A phenylalanine in a loop is the most distinctive residue of this site, and the starting binder gathers several side chains around it. The target is a restriction alleviation protein from an unclassified Caudoviricetes phage, and the binder is a helical minibinder of 69 residues. All structures and effects here are model predictions, untested by experiment.

Target sequence: MSKELKPCPFCGREAMDLFGYNYHKVGCSNVNCDIYGVAKYPDDWNTRVYENVTVEMVRNAVDLHEQNMAEIAELREALMDVIDGYPDYDLVDRTGLSLDRCKEIWRIAKGE

Starting binder, the first incumbent: HTLAEELIRANRRMFEISASEGLKEMIRIMKEAEWSEKNAKQLVVNILVNGFAFSPKEAERIFNKVYNQ

Co-folded model of the target and the binder:
């Protein structure tokens, strides 16, 4: 017994029953839709769980991204403070690091 | 508006108006906020799998199609 099908979640056009290999599955009727060709069983097609589950996924991902960006900005600023205004040989003398290591740190600070 | 508010608005738009338009908006916001492609994919795939019941393979394909437009 077929269930009532919601419109395509991507384009809003009608869902259609599929044939052949995908018998008993449904998909979008719009050939220009981003999900045209995706075949889902009707229960999966009708699933729209936008509640606090996906909102919480967004919140968690944003929190992590912002933490990472803040850490990167702090590290880059600190590295630029160390290397700003010094020629390579002066930086080696002041830090006690090898020239090669100082050059590597410079690339990291510049985002190269 | 904060990055979280913008992305939450786009996530809600995916379910209430158009997943195509909401997804495009979400990807645009993440690109402007300098998200890596990997992290953008992870969030979008999770939303498509858990919110729309796509398989992970289908969700990755959808993400790649829209991300590279």
């Amino acid at each position: 017994m077929s269930k009532e099908l919601k419109p395509c979640p991507f384009c809003g056009r009608e869902a259609m029953d599929l044939f052949g290999y995908n018998y008993h599955k449904v998909g979008c009727s719009n050939v220009n839709c981003d999900i045209y060709g995706v075949a889902k069983y009707p229960d999966d097609w009708n699933t729209r769980v936008y509640e606090n589950v996906t909102v919480e996924m967004v919140r968690n991902a944003v929190d992590l991204h912002e933490q990472n960006m803040a850490e990167i900005a702090e590290l880059r600023e600190a590295l630029m403070d160390v290397i700003d205004g010094y020629p390579d040989y002066d930086l080696v003398d002041r830090t006690g690091l090898s020239l090669d290591r100082c050059k590597e740190i410079w690339r990291i600070a510049k985002g190269e | 508006h904060t990055l979280a508010e913008e992305l939450i608005r786009a996530n809600r738009r995916m379910f209430e108006i158009s997943a195509s338009e909401g997804l495009k908006e979400m990807i645009r916001i993440m690109k402007e906020a300098e998200w890596s492609e990997k992290n953008a994919k992870q969030l979008v795939v999770n939303i498509l799998v858990n919110g729309f019941a796509f398989s992970p393979k289908e969700a990755e394909r959808i993400f790649n199609k829209v991300y590279n437009q």

## Trial 1: F15P, W35F, N50V

Binder F15 lies against target R48, V49, Y50 and T54, W35 against target A61, V62 and H65, and N50 against target M57. With F15P, W35F and N50V, the binder's predicted hold loosens sharply. No reliable bound structure emerges. Proline may break helix 1, though the three effects cannot be separated.

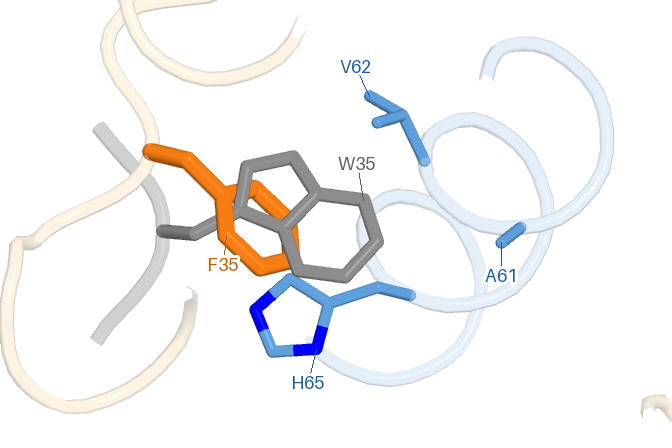
W35F beside target A61, V62 and H65, with the old side chain gray, the new one orange and target residues blue. Only one of the repeated predictions is pictured each time, with dashes for its possible hydrogen bonds; the description keeps to bonds found in a majority of the models.

## Trial 2: A4L

A4, in binder helix 1, touches target V62. A4L has essentially no effect on predicted binding and is not kept. Leucine also reaches target R59, but binder I8 loses target V58 and R59, so the changes may cancel.

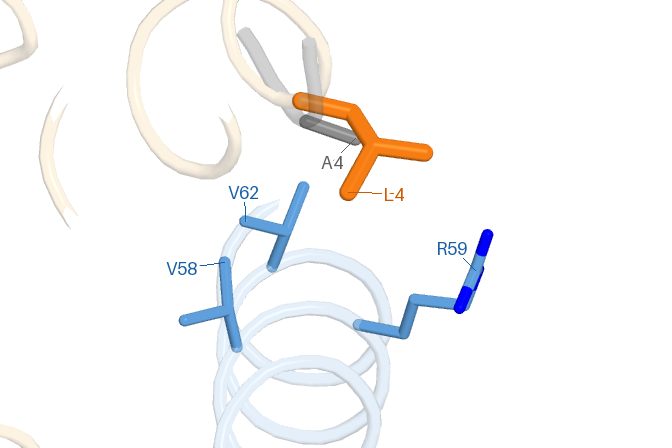
A4L with target V58, R59 and V62.

## Trial 3: N11V

Binder N11, in helix 1, hydrogen-bonds to target T54 and touches V58. Introduce N11V and you get a predicted improvement in binding, making this the incumbent. Valine settles against target Y50 and V53, and binder F15 and I47 now reach V53 too. A compact hydrophobic cluster seems worth more than the lost hydrogen bond.

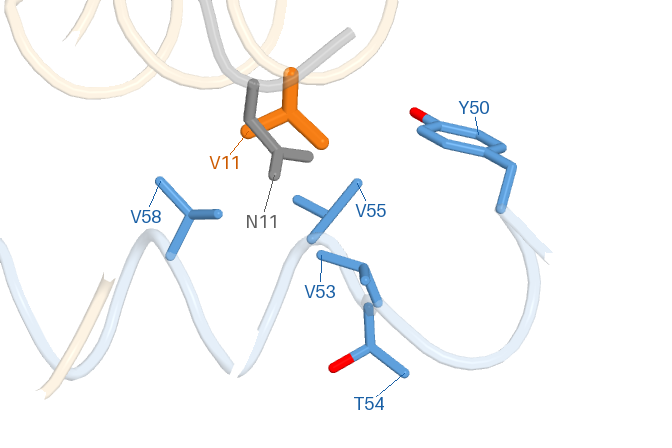
N11V among target Y50, V53, T54 and V58.

## Trial 4: F15M

Binder F15 now contacts target R48, V49, Y50 and V53. Carrying F15M, the modelled complex appears far less stable than the incumbent. Methionine touches target V49, Y50 and T54, while binder V11 and I47 both lose target V53. The rigid ring probably organizes this cluster in a way a flexible chain cannot.

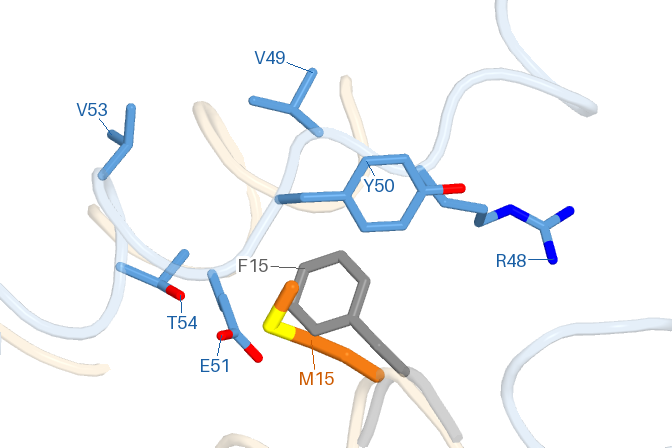
F15M with target R48, V49, Y50, V53 and T54.

## Trial 5: K24L, I47E, V66L

Binder K24 grazes target D34, V66 rests on it, and I47 in helix 3 meets target V53. Predicted binding after K24L, I47E and V66L is greatly reduced. L24 has no lasting contact, L66 only brushes D34, and E47 lies against target T54 and M57. A charge beside the hydrophobic cluster is a plausible cause, though not an isolated one.

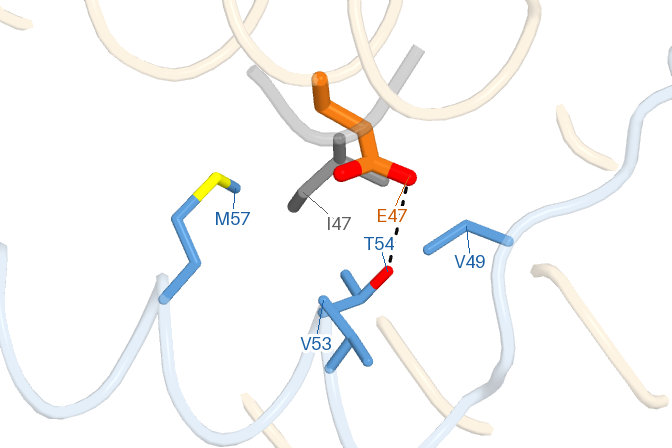
I47E near target V49, V53, T54 and M57.

## Trial 6: V11M, R12N, N50M

Binder V11 touches target Y50 and V53, R12 hydrogen-bonds to Y50, and the binder's N50 backbone bonds to target N52. With V11M, R12N and N50M, the computed hold loosens. Those contacts all persist, and M11 adds target V58, so the contacts do not explain the decline.

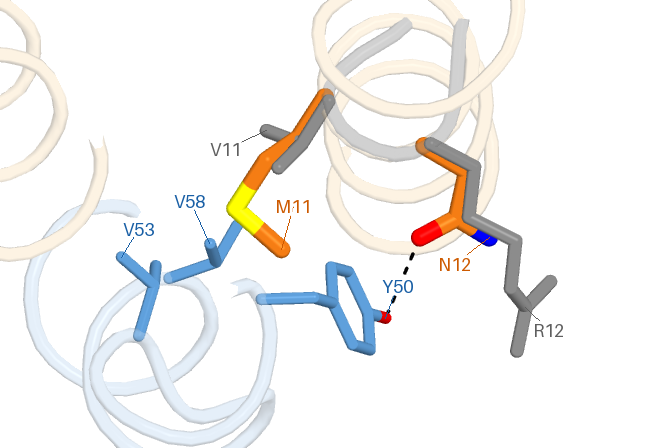
V11M and R12N beside target Y50, V53 and V58.

## Trial 7: A19Y, S20T, A53Y

In binder helix 2, A19 contacts target P9 and F10, and S20 target F10 and D34. The binder's loop residue A53 meets target K40, D44 and T47. Together, A19Y, S20T and A53Y weaken predicted binding. Their hydrogen bonds survive, but Y53 loses D44 and binder V11 leaves target Y50 and V53. The added bulk may shift how the binder sits.

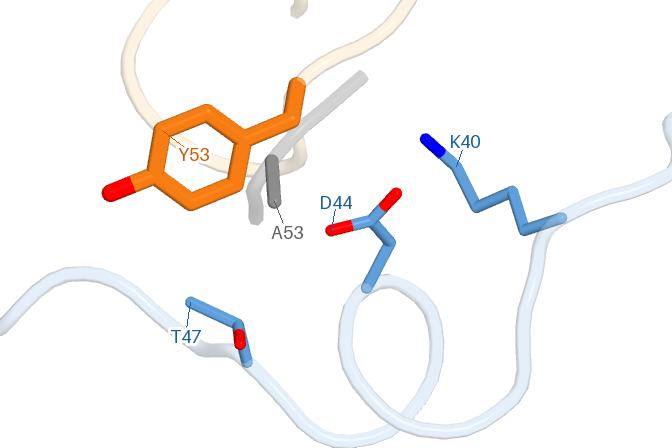
A53Y with target K40, D44 and T47.

## Trial 8: L3F, I8T, F54I

Binder L3 touches target V62, I8 touches target V55 and V58, and F54 nestles among target F10, I35, V38 and K40. Introduce L3F, I8T and F54I and you get a steep decline in predicted binding. The binder cannot be placed with confidence. Losing the ring at 54 or adding polarity at 8 could each undermine hydrophobic packing.

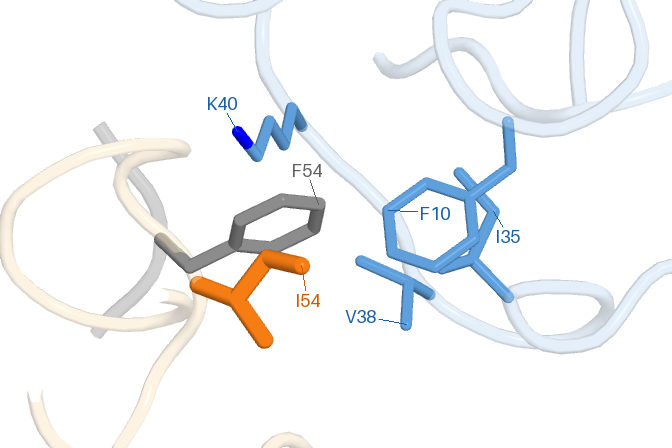
F54I among target F10, I35, V38 and K40.

## Trial 9: L3Y, V11T, A33R

Binder L3 sits on target V62 and V11 on target Y50 and V53, while the A33 backbone bonds to target H65. Carrying L3Y, V11T and A33R, the modelled complex appears less stable than the incumbent. Y3 gains a hydrogen bond to target E66 and R33 keeps the backbone bond, but T11 only skims its neighbors. Threonine's hydroxyl may suit that cluster poorly.

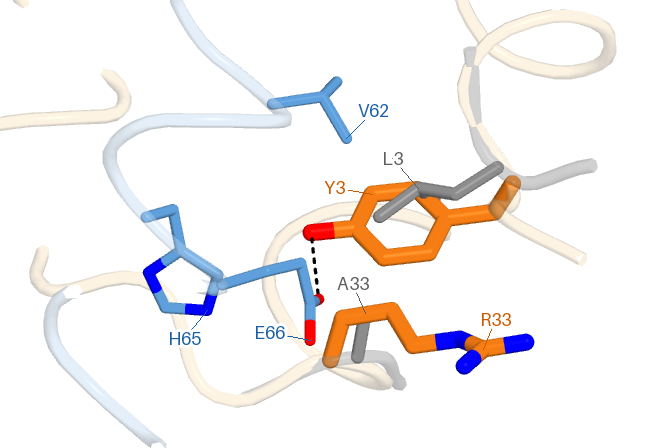
L3Y and A33R near target V62, H65 and E66.

## Trial 10: W35F

W35, in a binder loop, covers target A61, V62 and H65. Predicted binding after W35F is about unchanged, so tryptophan stays. Phenylalanine covers the same residues, suggesting that the smaller ring suffices and that the loss in trial 1 comes from the other mutations.

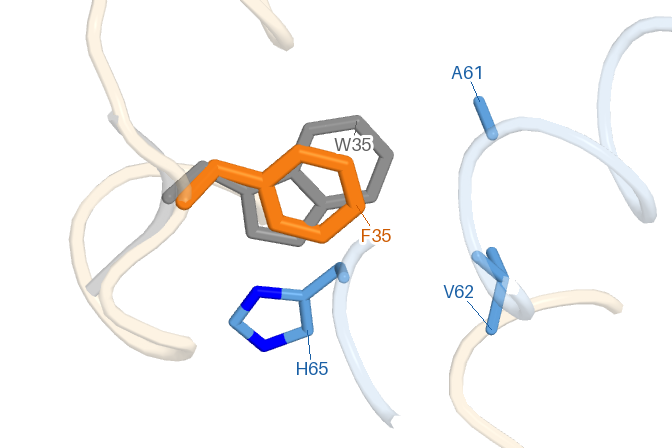
W35F against target A61, V62 and H65.

## Trial 11: A4E, K24R, W35F

Binder A4 grazes target V58, R59 and V62, K24 grazes target D34, and W35 covers target A61, V62 and H65. With A4E, K24R and W35F, the predicted hold is much the same, and the incumbent stays. F35 keeps its patch, while E4 and R24 form salt bridges with R59 and D34, respectively. Such pairs may only just repay the cost of shedding water.

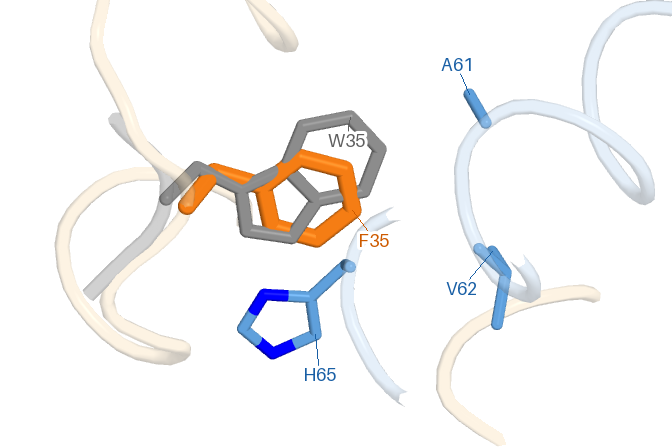
W35F with target A61, V62 and H65.

## Trial 12: I8V

Binder I8 rests on target V55 and V58. I8V has no appreciable effect on computed binding and is not carried forward. Valine reaches both residues, so isoleucine's extra carbon seems dispensable.

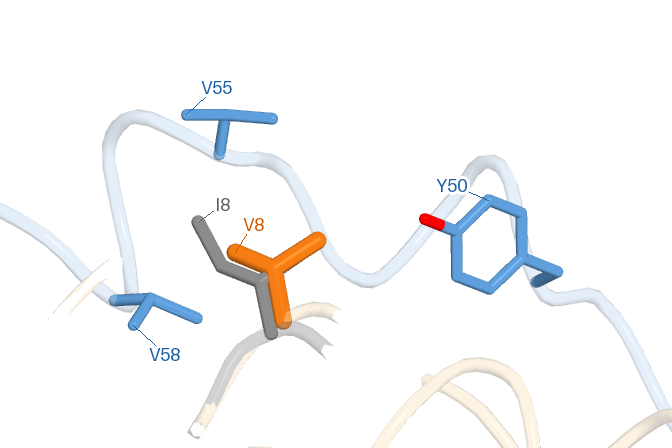
I8V beside target Y50, V55 and V58.

## Trial 13: A4L, I8L, N50A

Binder A4 skims target V58, R59 and V62, I8 touches target V55 and V58, and N50 in helix 3 meets target N52. Introduce A4L, I8L and N50A and predicted binding improves, so all three join the incumbent. L4 packs against V58 and R59, L8 keeps both valines, and A50 retains the backbone bond to N52. Helix 3 also gains contacts with target M57, V58 and L64. Closer packing along the target helix may explain the gain, but no single mutation can be credited.

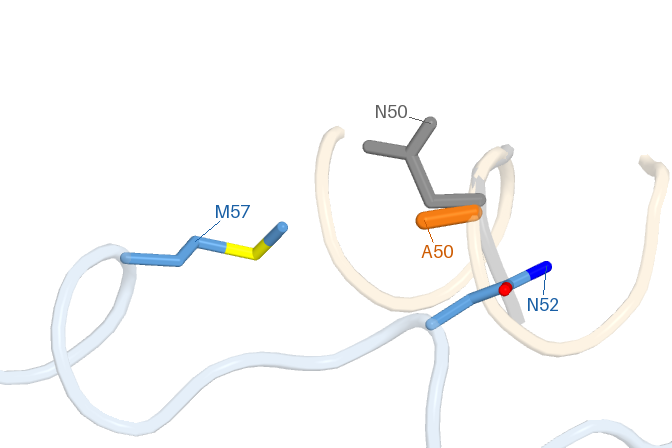
N50A with target N52 and M57.

## Trial 14: L8T, G51E, I62V

Binder L8 touches target V55 and V58, G51 bonds backbone to backbone with target V49, and I62 touches target F10 and I35. Carrying L8T, G51E and I62V, the modelled complex appears far less stable than the incumbent. The new valine keeps its partners, but T8 hardly reaches V58. The new glutamate contacts target T54, loses the V49 bond and approaches the target's own E51. Repulsion and lost packing probably both contribute.

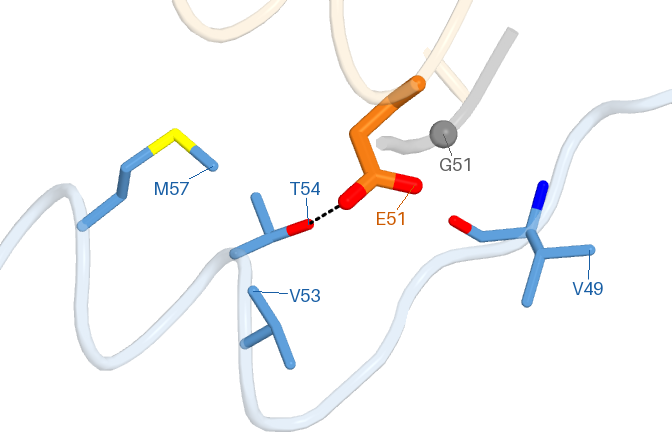
G51E near target V49, V53, T54 and M57.

## Trial 15: L4I

Binder L4 lies on target V58 and R59. Predicted binding after L4I is about the same, and leucine stays. Isoleucine trades target V58 for V62, apparently an even exchange.

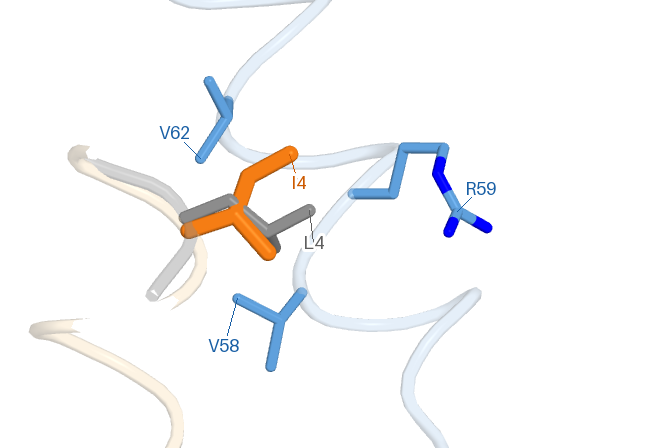
L4I with target V58, R59 and V62.

## Trial 16: L3E

L3, near the binder's N terminus, touches target V62. With L3E, the computed hold is essentially unchanged, and the incumbent remains. Glutamate gives up that contact and sits near the like-charged target E66, which suggests this position contributes little.

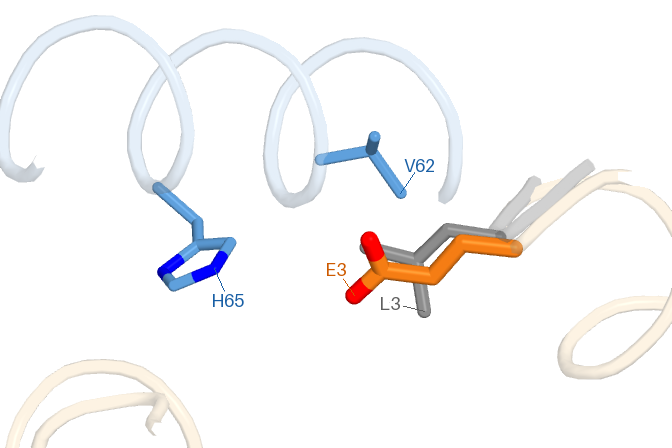
L3E near target V62 and H65.

## Trial 17: L3F, A33V, A50P

Binder L3 touches target V62, while the A33 and A50 backbones bond to target H65 and N52, respectively. The combination of L3F, A33V and A50P weakens predicted binding. Those interactions remain, but P50 no longer packs against N52, and binder L23 loses target F10. Proline may distort helix 3, although the other mutations could contribute.

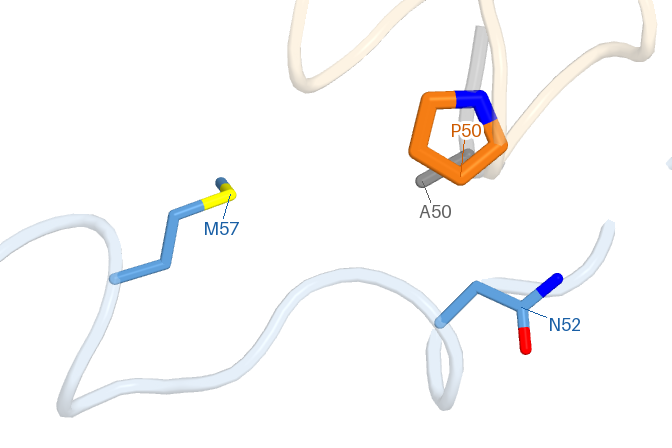
A50P beside target N52 and M57.

## Trial 18: F15Y, S20V, W35L

Binder F15 contacts target R48, V49, Y50 and V53, S20 touches target F10, and W35 covers target A61, V62 and H65. Introduce F15Y, S20V and W35L and you get a decline in predicted binding. V20 keeps F10, Y15 bonds to the V49 backbone but loses V53, and L35 retains only H65. Thinner packing at 15 or 35 is a likely reason.

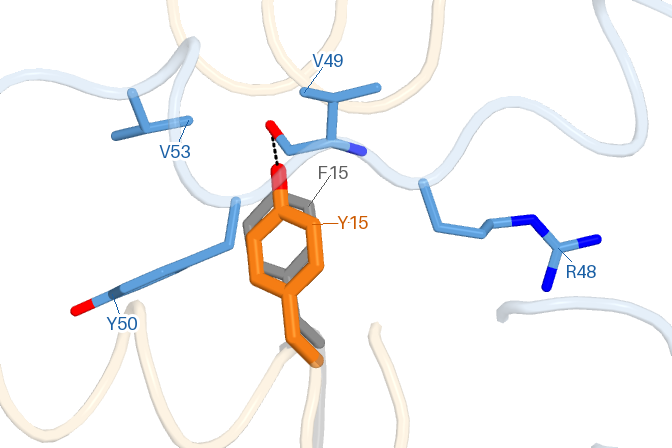
F15Y among target R48, V49, Y50 and V53.

## What this target wants

The best design comes from trial 13 and carries A4L, I8L, N11V and N50A. It is predicted to bind far better than the start, with a confidently modelled interface.

Final binder: HTLLEELLRAVRRMFEISASEGLKEMIRIMKEAEWSEKNAKQLVVNILVAGFAFSPKEAERIFNKVYNQ

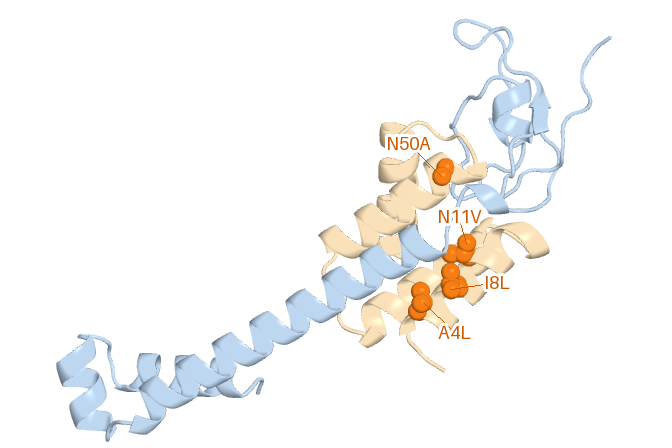
The final complex, with the target pale blue, the binder pale orange and side chains that differ from the start as orange spheres.

The predictions favor a hydrophobic cluster around target Y50 and V53, built from binder V11, F15 and I47. Single mutations support the valine and phenylalanine directly. Along the target helix, they favor an aliphatic residue at binder position 8 and an aromatic ring at 35. Alanine suffices at 50, and positions 3 and 4 tolerate even a charge.

Binder A19, S20, L23, L48, F54 and I62 enclose target F10, while binder A19, G51, F52 and A53 make backbone hydrogen bonds to target loops. These look worth preserving, although none is mutated alone.

The predictions disfavor methionine at binder position 15 and, on evidence from combined mutations only, helical prolines, threonine at 8 or 11, and glutamate at 47 or 51. The added salt bridges bring no predicted gain, so close nonpolar packing looks like the better investment.